# Substitutions in a nanobody designed against thioredoxin

The target is thioredoxin: MALIHATQEDFEKIASTNEVVVVDFWATWCGPCRAFGPIFEQVSAKFEDVPFVKVDIDQSPDLASAAAIKAVPTVMVIKRGDVIYRQAGALLPADLEDLVNQAKAYDPSKDDENNKDDEGDSVSE

The starting nanobody, numbered sequentially rather than by an antibody scheme, is: EVQLVESGGGVVQPGGSLRLSCAASGFSVSDYSLYWYRQAAGIERELIAAITTSGDTEYVDSVKGRFTISRDNSENTMYLQMNSLRAEDTGLYYCARRNFTVRGGLIEILGPSWGQGTLVTVSS

The two are predicted to dock like this:
């Protein structure tokens, strides 16, 4: 577990050196962000191998712009340097935990080669 | 095919208890967070309880201390133990899992597929 407050340079290093990274783009003026912060921290304690990174969009406006952040809070997940999840809005603790587990299990090569109806929780018929 | 089937509803007096069951097929209950929702007449479904893959539980304030969510991995079933029932607990109860898909290399969280629910009526 590592709850990290990151700037541009820190963020790029973290994203390039870790298998899965979870990011909370937030701002001090954002009420829902303040409610989500404790949830983000709580869930981070369950994943010792996944950095949970908070980015204050006012402190790091270039990073927020490069990530195309349009609203806060925005949750983003990066796997092996690729964005694999990006949605605005806070998540419930159970949803965030589930998302991280799904991100860890996600295999982009399997998705590219073989997307059959009976392969778990992909889009059903 | 992912399916969740609710059972255990019925008519009970105020102060009574019921245990709802949610039998899952097409996936393992140990791999996903699971949720209970309820829907009173004329009202949108409301989330009332969740259990995470790590076993942590969450409840809305109106049921905290009275309802207990649990999971039995060997039976592939989730439960909701409801104690100290009140008239306002009357409604259809649904269990749910989030659906996940990948579109264009991005994971998407989709809303649940809803079953028929199980009716709980709390009245004299």
């Amino acid at each position: 577990m590592a709850l990290i407050h990151a700037t541009q340079e820190d963020f790029e290093k973290i994203a390039s050196t870790n298998e899965v990274v979870v990011v909370d783009f937030w701002a001090t003026w954002c009420g829902p962000c303040r409610a989500f912060g404790p949830i983000f921290e709580q869930v981070s304690a369950k994943f010792e191998d996944v950095p949970f990174v908070k980015v204050d969009i006012d402190q790091s406006p270039d990073l927020a712009s490069a990530a195309a952040i349009k609203a806060v809070p925005t949750v983003m997940v990066i796997k092996r340097g690729d964005v694999i999840y990006r949605q605005a809005g806070a998540l419930l603790p159970a949803d965030l935990e589930d998302l991280v587990n799904q991100a860890k299990a996600y295999d982009p090569s399997k998705d590219d080669e073989n997307n059959k109806d009976d392969e778990g929780d992909s889009v059903s018929e | 095919e992912v399916q969740l089937v609710e059972s255990g509803g019925g008519v009970v007096q105020p102060g009574g208890s019921l245990r709802l069951s949610c039998a899952a097929s097409g996936f393992s209950v140990s791999d996903y967070s699971l949720y209970w929702y309820r829907q009173a007449a004329g009202i949108e479904r409301e989330l009332i309880a969740a259990i995470t893959t790590s076993g942590d539980t969450e409840y809305v304030d109106s049921v905290k201390g009275r309802f207990t969510i649990s999971r039995d991995n060997s039976e592939n079933t989730m439960y909701l133990q409801m104690n100290s029932l009140r008239a306002e607990d009357t409604g259809l109860y649904y269990c749910a899992r989030r659906n996940f898909t990948v579109r264009g290399g991005l994971i998407e969280i989709l809303g649940p597929s809803w079953g028929q629910g199980t009716l709980v009526t709390v009245s004299s």

All structures and binding effects described here are computed predictions, not laboratory measurements.

## Design 1

The binder receives p.Tyr35Met and p.Ser54Arg. In CDR1, Tyr35 rests against target Ala94 and hydrogen-bonds to Asp95; in CDR2, Ser54 hydrogen-bonds to target Lys46 and Glu97.

With these substitutions, predicted affinity falls sharply. No reliable bound arrangement emerges, so the starting nanobody remains the parent sequence, the best so far and the basis for the next design. Methionine lacks tyrosine's hydroxyl, which may contribute, but its effect cannot be separated from the arginine's.

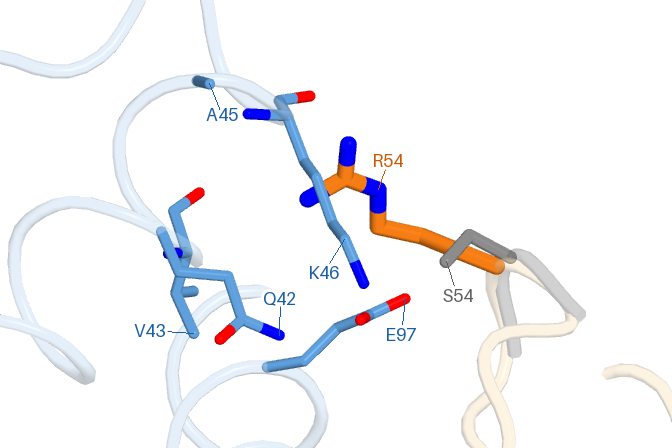
Binder p.Ser54Arg is overlaid on the parent pose near target Lys46 and Glu97, with the old side chain gray, the new one orange and target residues blue. In every panel, a dashed line is a polar contact in that particular model; a bond that most other predictions lack is treated as absent in the text.

## Design 2

The substitutions are p.Asp56Ser, p.Thr101Ser and p.Leu106Lys. In CDR2, Asp56 forms a salt bridge with target Lys46. In CDR3, Thr101 has no steady contact, while Leu106 lies against target Val83 and Ile84.

Carrying these changes, the binder is expected to attach less firmly, and the parent sequence stands. The variant cannot be placed confidently. Removing a salt bridge and putting a charge against hydrophobic residues are both plausible costs.

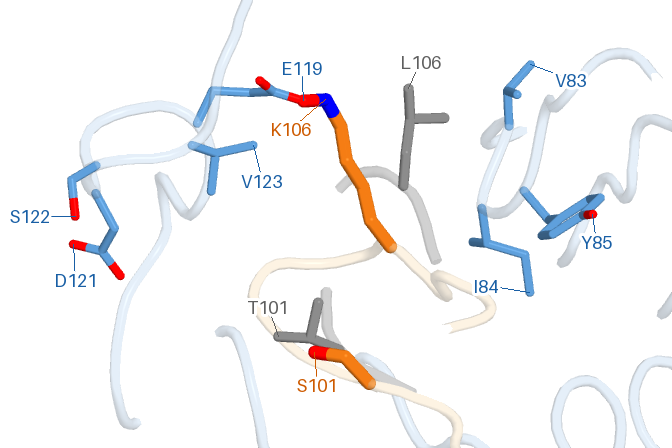
Binder p.Leu106Lys and p.Thr101Ser appear with target Val83, Ile84, Tyr85 and Val123.

## Design 3

This design combines p.Thr101Val, p.Leu106Ile and p.Pro112Leu, all in CDR3. Of the old residues, only Leu106 steadily touches the target, at Val83 and Ile84.

Given these substitutions, the binder is predicted to bind better, and it becomes the parent sequence. Ile106 meets target Ile84, while Val101 and Leu112 make no steady contact. Elsewhere, binder Tyr35, Glu58 and Phe100 gain contacts with target Leu92, Gln42 and Leu99, respectively, and binder Ser54 loses some hydrogen bonding. The β-branched side chains may settle the loop favorably, though no single substitution can take the credit.

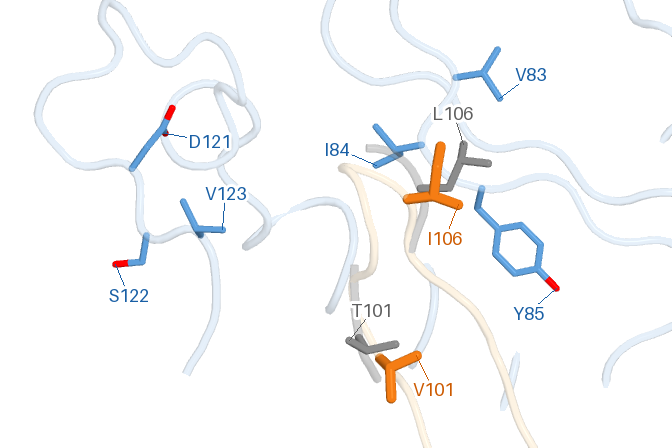
Binder p.Leu106Ile and p.Thr101Val appear with target Val83, Ile84, Tyr85 and Val123.

## Design 4

Next come p.Asp56Tyr, p.Phe100Thr and p.Ile109Lys. Binder Asp56 pairs with target Lys46, close to the like-charged Glu97. In CDR3, Phe100 lies against target Asp98, Leu99 and Gln102, and Ile109 against target Tyr85 and Leu91.

With these substitutions, computed affinity drops steeply, and none is kept. The model finds no dependable complex. A likely reason is that the design gives up a salt bridge and much nonpolar surface at once.

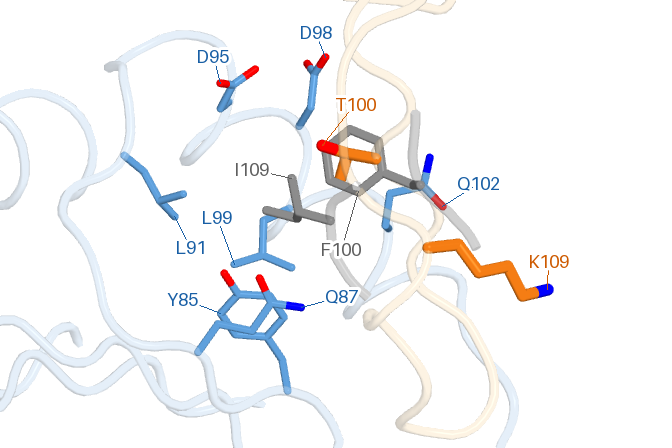
Binder p.Phe100Thr and p.Ile109Lys are overlaid on the parent pose beside target Tyr85, Leu91, Asp98 and Leu99.

## Design 5

The binder takes p.Ser54Trp, p.Gly105Lys and p.Ile109Met. Its Ser54 hydrogen-bonds to target Glu97, Gly105 in CDR3 grazes target Ile84 and Tyr106, and Ile109 contacts target Tyr85 and Leu91.

Carrying these changes, the binder is predicted to attach about as firmly, so the parent sequence stays. Trp54 reaches target Asn101, Lys105 remains peripheral, and Met109 meets target Leu91 and Asp95. The binder shifts, losing packing at target Ala94, Ala103 and Tyr106. Gains and losses may roughly cancel.

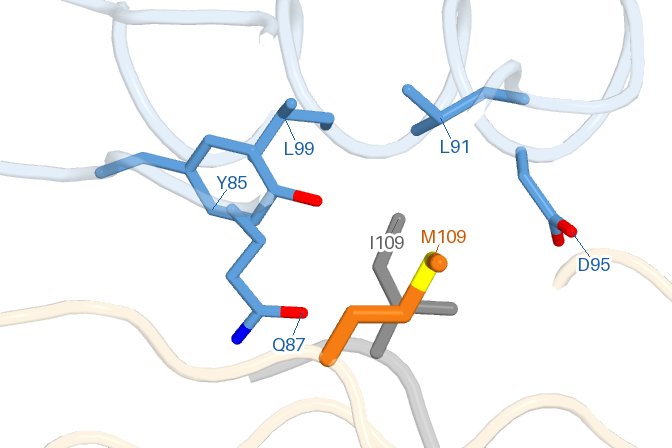
Binder p.Ile109Met appears with target Tyr85, Leu91 and Asp95.

## Design 6

Here p.Val29Ile in CDR1 accompanies p.Asn99Asp in CDR3. Neither old residue touches the target consistently.

Given this pair, the binder is expected to bind better, and both substitutions enter the parent sequence. Neither new residue makes a steady contact, and binder Ser33 loses its packing against target Ala94. The contacts do not explain the gain.

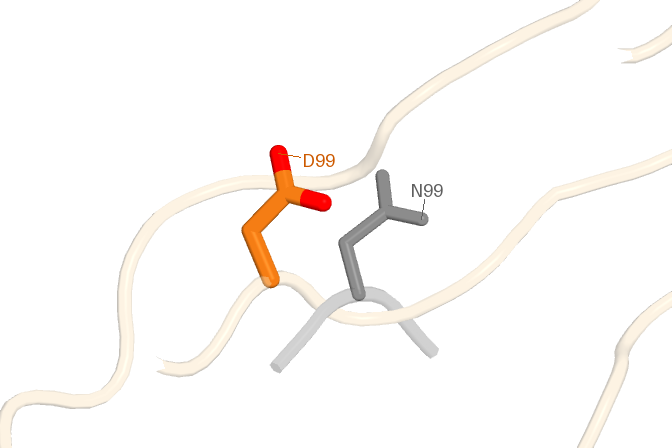
Binder p.Asn99Asp is shown with no target residue close enough to draw.

## Design 7

The substitutions are p.Tyr32Thr and p.Ser33Tyr in CDR1, with p.Glu108Tyr in CDR3. Ser33 hydrogen-bonds to target Asp98 through both backbone and side chain. Tyr32 only brushes target Asp98 and Gln102, as Glu108 does target Gln87.

With these substitutions, predicted affinity falls greatly, and the parent sequence is retained. No trustworthy placement results. One possibility is that a tyrosine ring cannot fit where the small serine approaches the target helix.

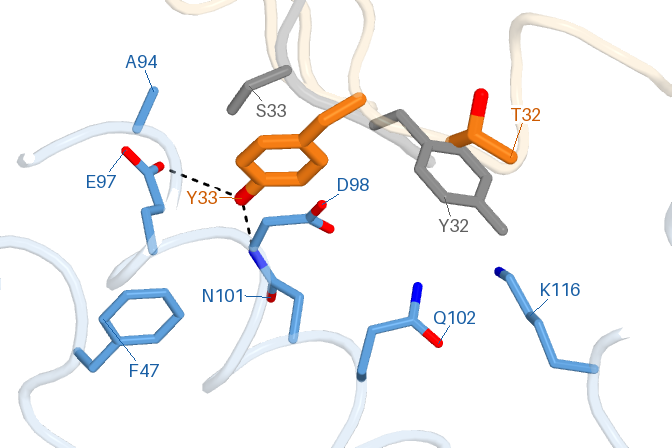
Binder p.Ser33Tyr and p.Tyr32Thr appear with target Ala94, Glu97, Asp98 and Gln102.

## Design 8

This design introduces p.Ser28Thr, p.Leu34Met and p.Ser54Lys. Ser28 and Leu34 in CDR1 lack steady contacts, while binder Ser54 hydrogen-bonds to target Glu97.

Carrying these changes, the binder is modelled as attaching more firmly, and it becomes the parent sequence. Lys54 rests against target Asn101, while Thr28 and Met34 have no steady partner. The binder shifts, and its Thr53 now packs against and hydrogen-bonds to target Asp98. Its Ser33 loses a backbone bond to that aspartate, and its Phe100 leaves target Asp98 and Leu99.

Lysine may suit this acidic helix, but it forms no salt bridge, and arginine here was part of an unfavorable design. The repositioning could matter more than charge.

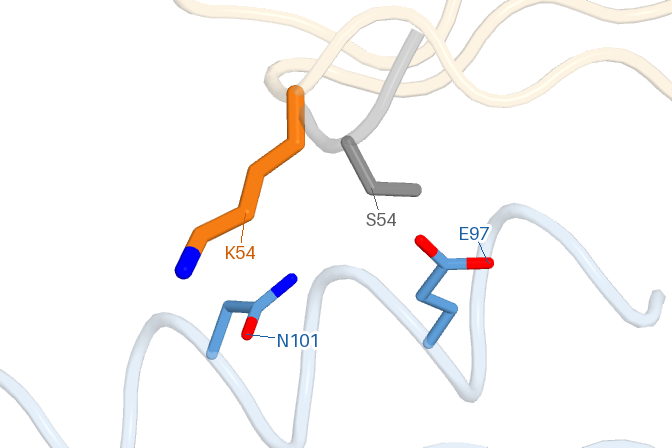
Binder p.Ser54Lys appears with target Glu97 and Asn101.

## Design 9

The binder receives p.Tyr35Asn and p.Asp56Gly. Its Tyr35 covers target Leu92, Ala94 and Asp95, hydrogen-bonding to the last. Its Asp56 pairs with target Lys46 and lies against Glu97.

Given these substitutions, the binder is predicted to bind far worse, and both are dropped. Its position on the target becomes uncertain. Asparagine probably cannot match the ring's reach, and glycine has no side chain to sustain the salt bridge.

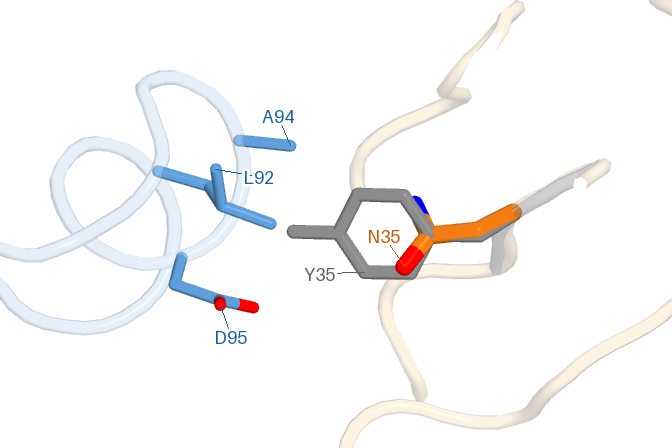
Binder p.Tyr35Asn is overlaid on the parent pose beside target Leu92, Ala94 and Asp95.

## Design 10

Next are p.Ser33Lys, p.Phe100Asn and p.Ile106Tyr. In the binder, Ser33 hydrogen-bonds to target Asp98, Phe100 now only skims target Gln102 and Val123, and Ile106 contacts target Ile84.

With these substitutions, computed affinity falls steeply, leaving the parent sequence unchanged. There is no reliable complex to inspect, but larger side chains at binder positions 33 and 106 may crowd the interface.

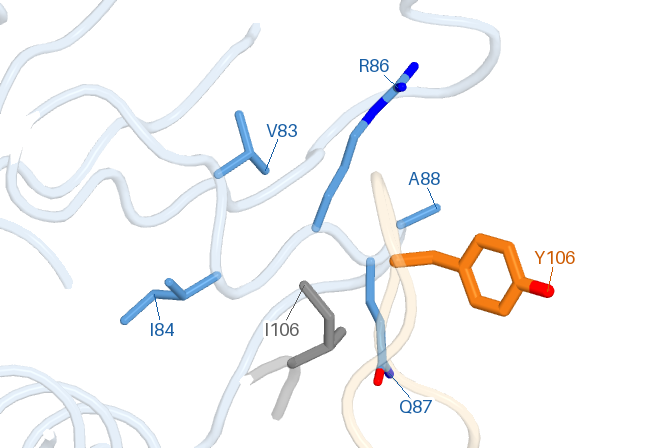
Binder p.Ile106Tyr is overlaid on the parent pose near target Val83, Ile84 and Arg86.

## Design 11

This design pairs p.Thr53Ser with p.Ile106Leu, which restores the starting leucine. In CDR2, Thr53 both packs against and hydrogen-bonds to target Asp98; binder Ile106 touches target Ile84.

Carrying this pair, the binder is expected to attach much less firmly, so neither is kept. The binder shifts, with Ser53 retaining the hydrogen bonds but losing the packing, and Leu106 still meeting target Ile84. Threonine's methyl group may matter, although the leucine could equally be responsible.

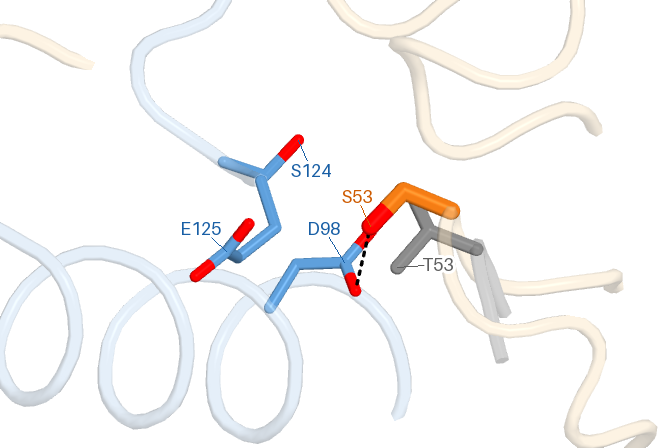
Binder p.Thr53Ser appears with target Asp98, Ser124 and Glu125.

## Design 12

Now p.Tyr32Trp accompanies p.Ile106Leu. Binder Tyr32 lightly touches target Asp98, and binder Ile106 rests on target Ile84.

Given these substitutions, the binder is predicted to bind far worse, and the parent sequence stands. Both new residues keep the old contacts, which leaves the loss unexplained. Sharing Leu106 with design 11 hints that side-chain shape matters there, without proving it.

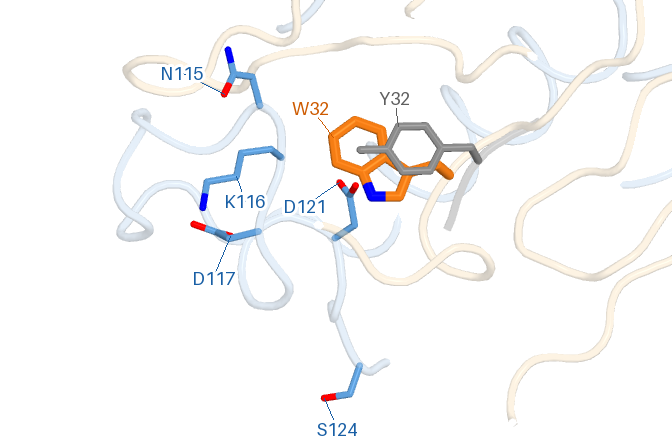
Binder p.Tyr32Trp appears with target Asn115, Lys116 and Asp117.

## Design 13

The substitutions are p.Thr52Ser and p.Ile106Lys. In CDR2, Thr52 nestles against target Ala94, Glu97 and Asp98; binder Ile106 contacts target Ile84.

With this pair, predicted affinity falls, and neither is carried forward. Ser52 packs against only target Ala94 but hydrogen-bonds to Glu97. Lys106 still touches target Ile84 and bonds to the backbone of Val83. The binder shifts, and its Tyr35 loses contact with target Ala94. The added hydrogen bonds apparently do not repay the lost packing.

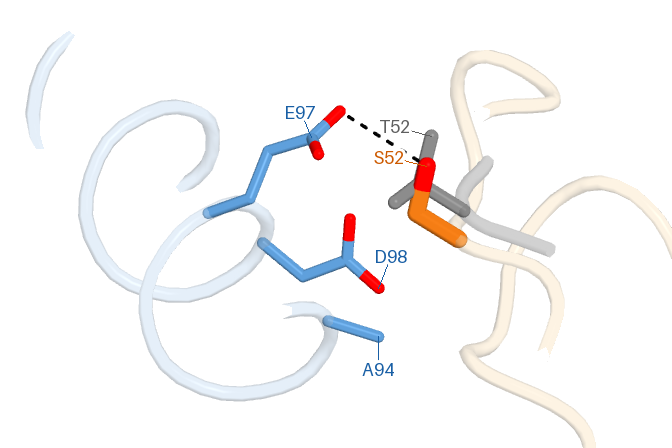
Binder p.Thr52Ser appears with target Ala94, Glu97 and Asp98.

## Design 14

The binder takes p.Lys54His, p.Arg103Phe and p.Glu108Phe. Its Lys54 lies against target Asn101. In CDR3, Arg103 has no steady contact, and Glu108 grazes target Gln87.

Carrying these changes, the binder is modelled as attaching far less firmly, and the parent sequence stays. No convincing arrangement emerges, and the sparse old contacts explain little. Exchanging charged residues for aromatic ones might alter the loops' conformation.

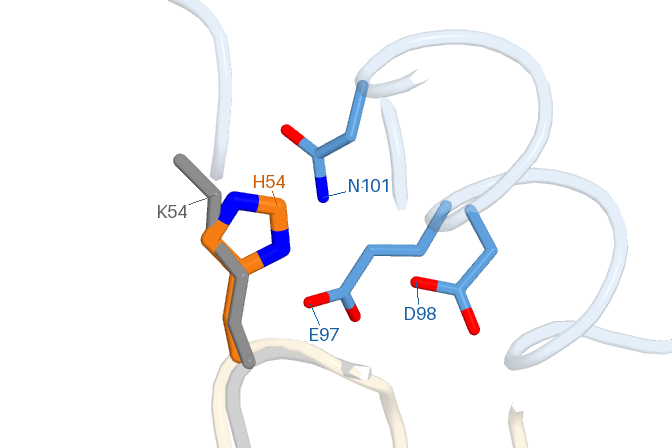
Binder p.Lys54His is overlaid on the parent pose beside target Glu97, Asp98 and Asn101.

## Design 15

This design makes p.Thr52Lys, p.Asp56Asn and p.Glu58Ile in CDR2. Thr52 contacts target Ala94, Glu97 and Asp98. Binder Asp56 and Glu58 both form salt bridges with target Lys46, and Glu58 also hydrogen-bonds to target Gln42 and touches Pro93.

Given these substitutions, the binder is expected to bind much worse, and they are discarded. It cannot be placed reliably, plausibly because target Lys46 loses its acidic partners while a long lysine crowds the threonine's site.

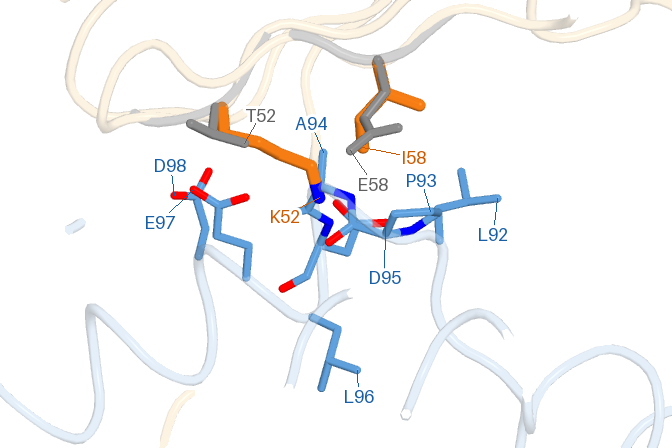
Binder p.Thr52Lys and p.Glu58Ile are overlaid on the parent pose near target Pro93, Ala94, Glu97 and Asp98.

## What thioredoxin wants from a binder

The best sequence overall is design 8: EVQLVESGGGVVQPGGSLRLSCAASGFTISDYSMYWYRQAAGIERELIAAITTKGDTEYVDSVKGRFTISRDNSENTMYLQMNSLRAEDTGLYYCARRDFVVRGGIIEILGLSWGQGTLVTVSS

It carries p.Ser28Thr, p.Val29Ile, p.Leu34Met, p.Ser54Lys, p.Asn99Asp, p.Thr101Val, p.Leu106Ile and p.Pro112Leu. Its interface is modelled confidently, and its predicted binding is far better than the starting nanobody's.

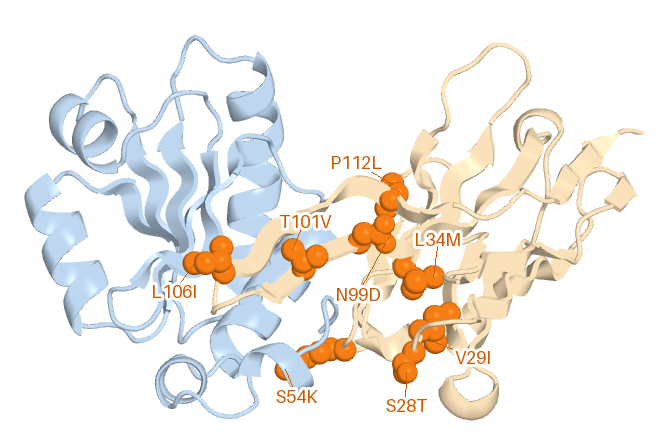
The whole final complex shows the target in pale blue and the binder in pale orange, with side chains that differ from the start as orange spheres.

Because substitutions always come in groups here, preferences at individual positions are inferences. Along the target's acidic helix, the predictions favor an aromatic hydrogen-bond donor, binder Tyr35, and a positive charge, binder Arg98, at target Asp95. They also favor compact hydroxyl-bearing residues, binder Ser33, Thr52 and Thr53, around target Asp98. Acidic binder Asp56 and Glu58 complement target Lys46, while binder position 54 allows some variety, with lysine in the best design.

In CDR3, the predictions favor branched hydrophobic side chains. Binder Ile106 meets target Ile84, binder Ile107 pairs backbones with that same residue, and binder Ile109 covers target Tyr85, Leu91 and Leu99.

The predictions disfavor designs that replace binder Tyr35 or Phe100, enlarge Ser33, remove the charge of Asp56, trim Thr52 or Thr53 to serine, or exchange Ile106, even for leucine.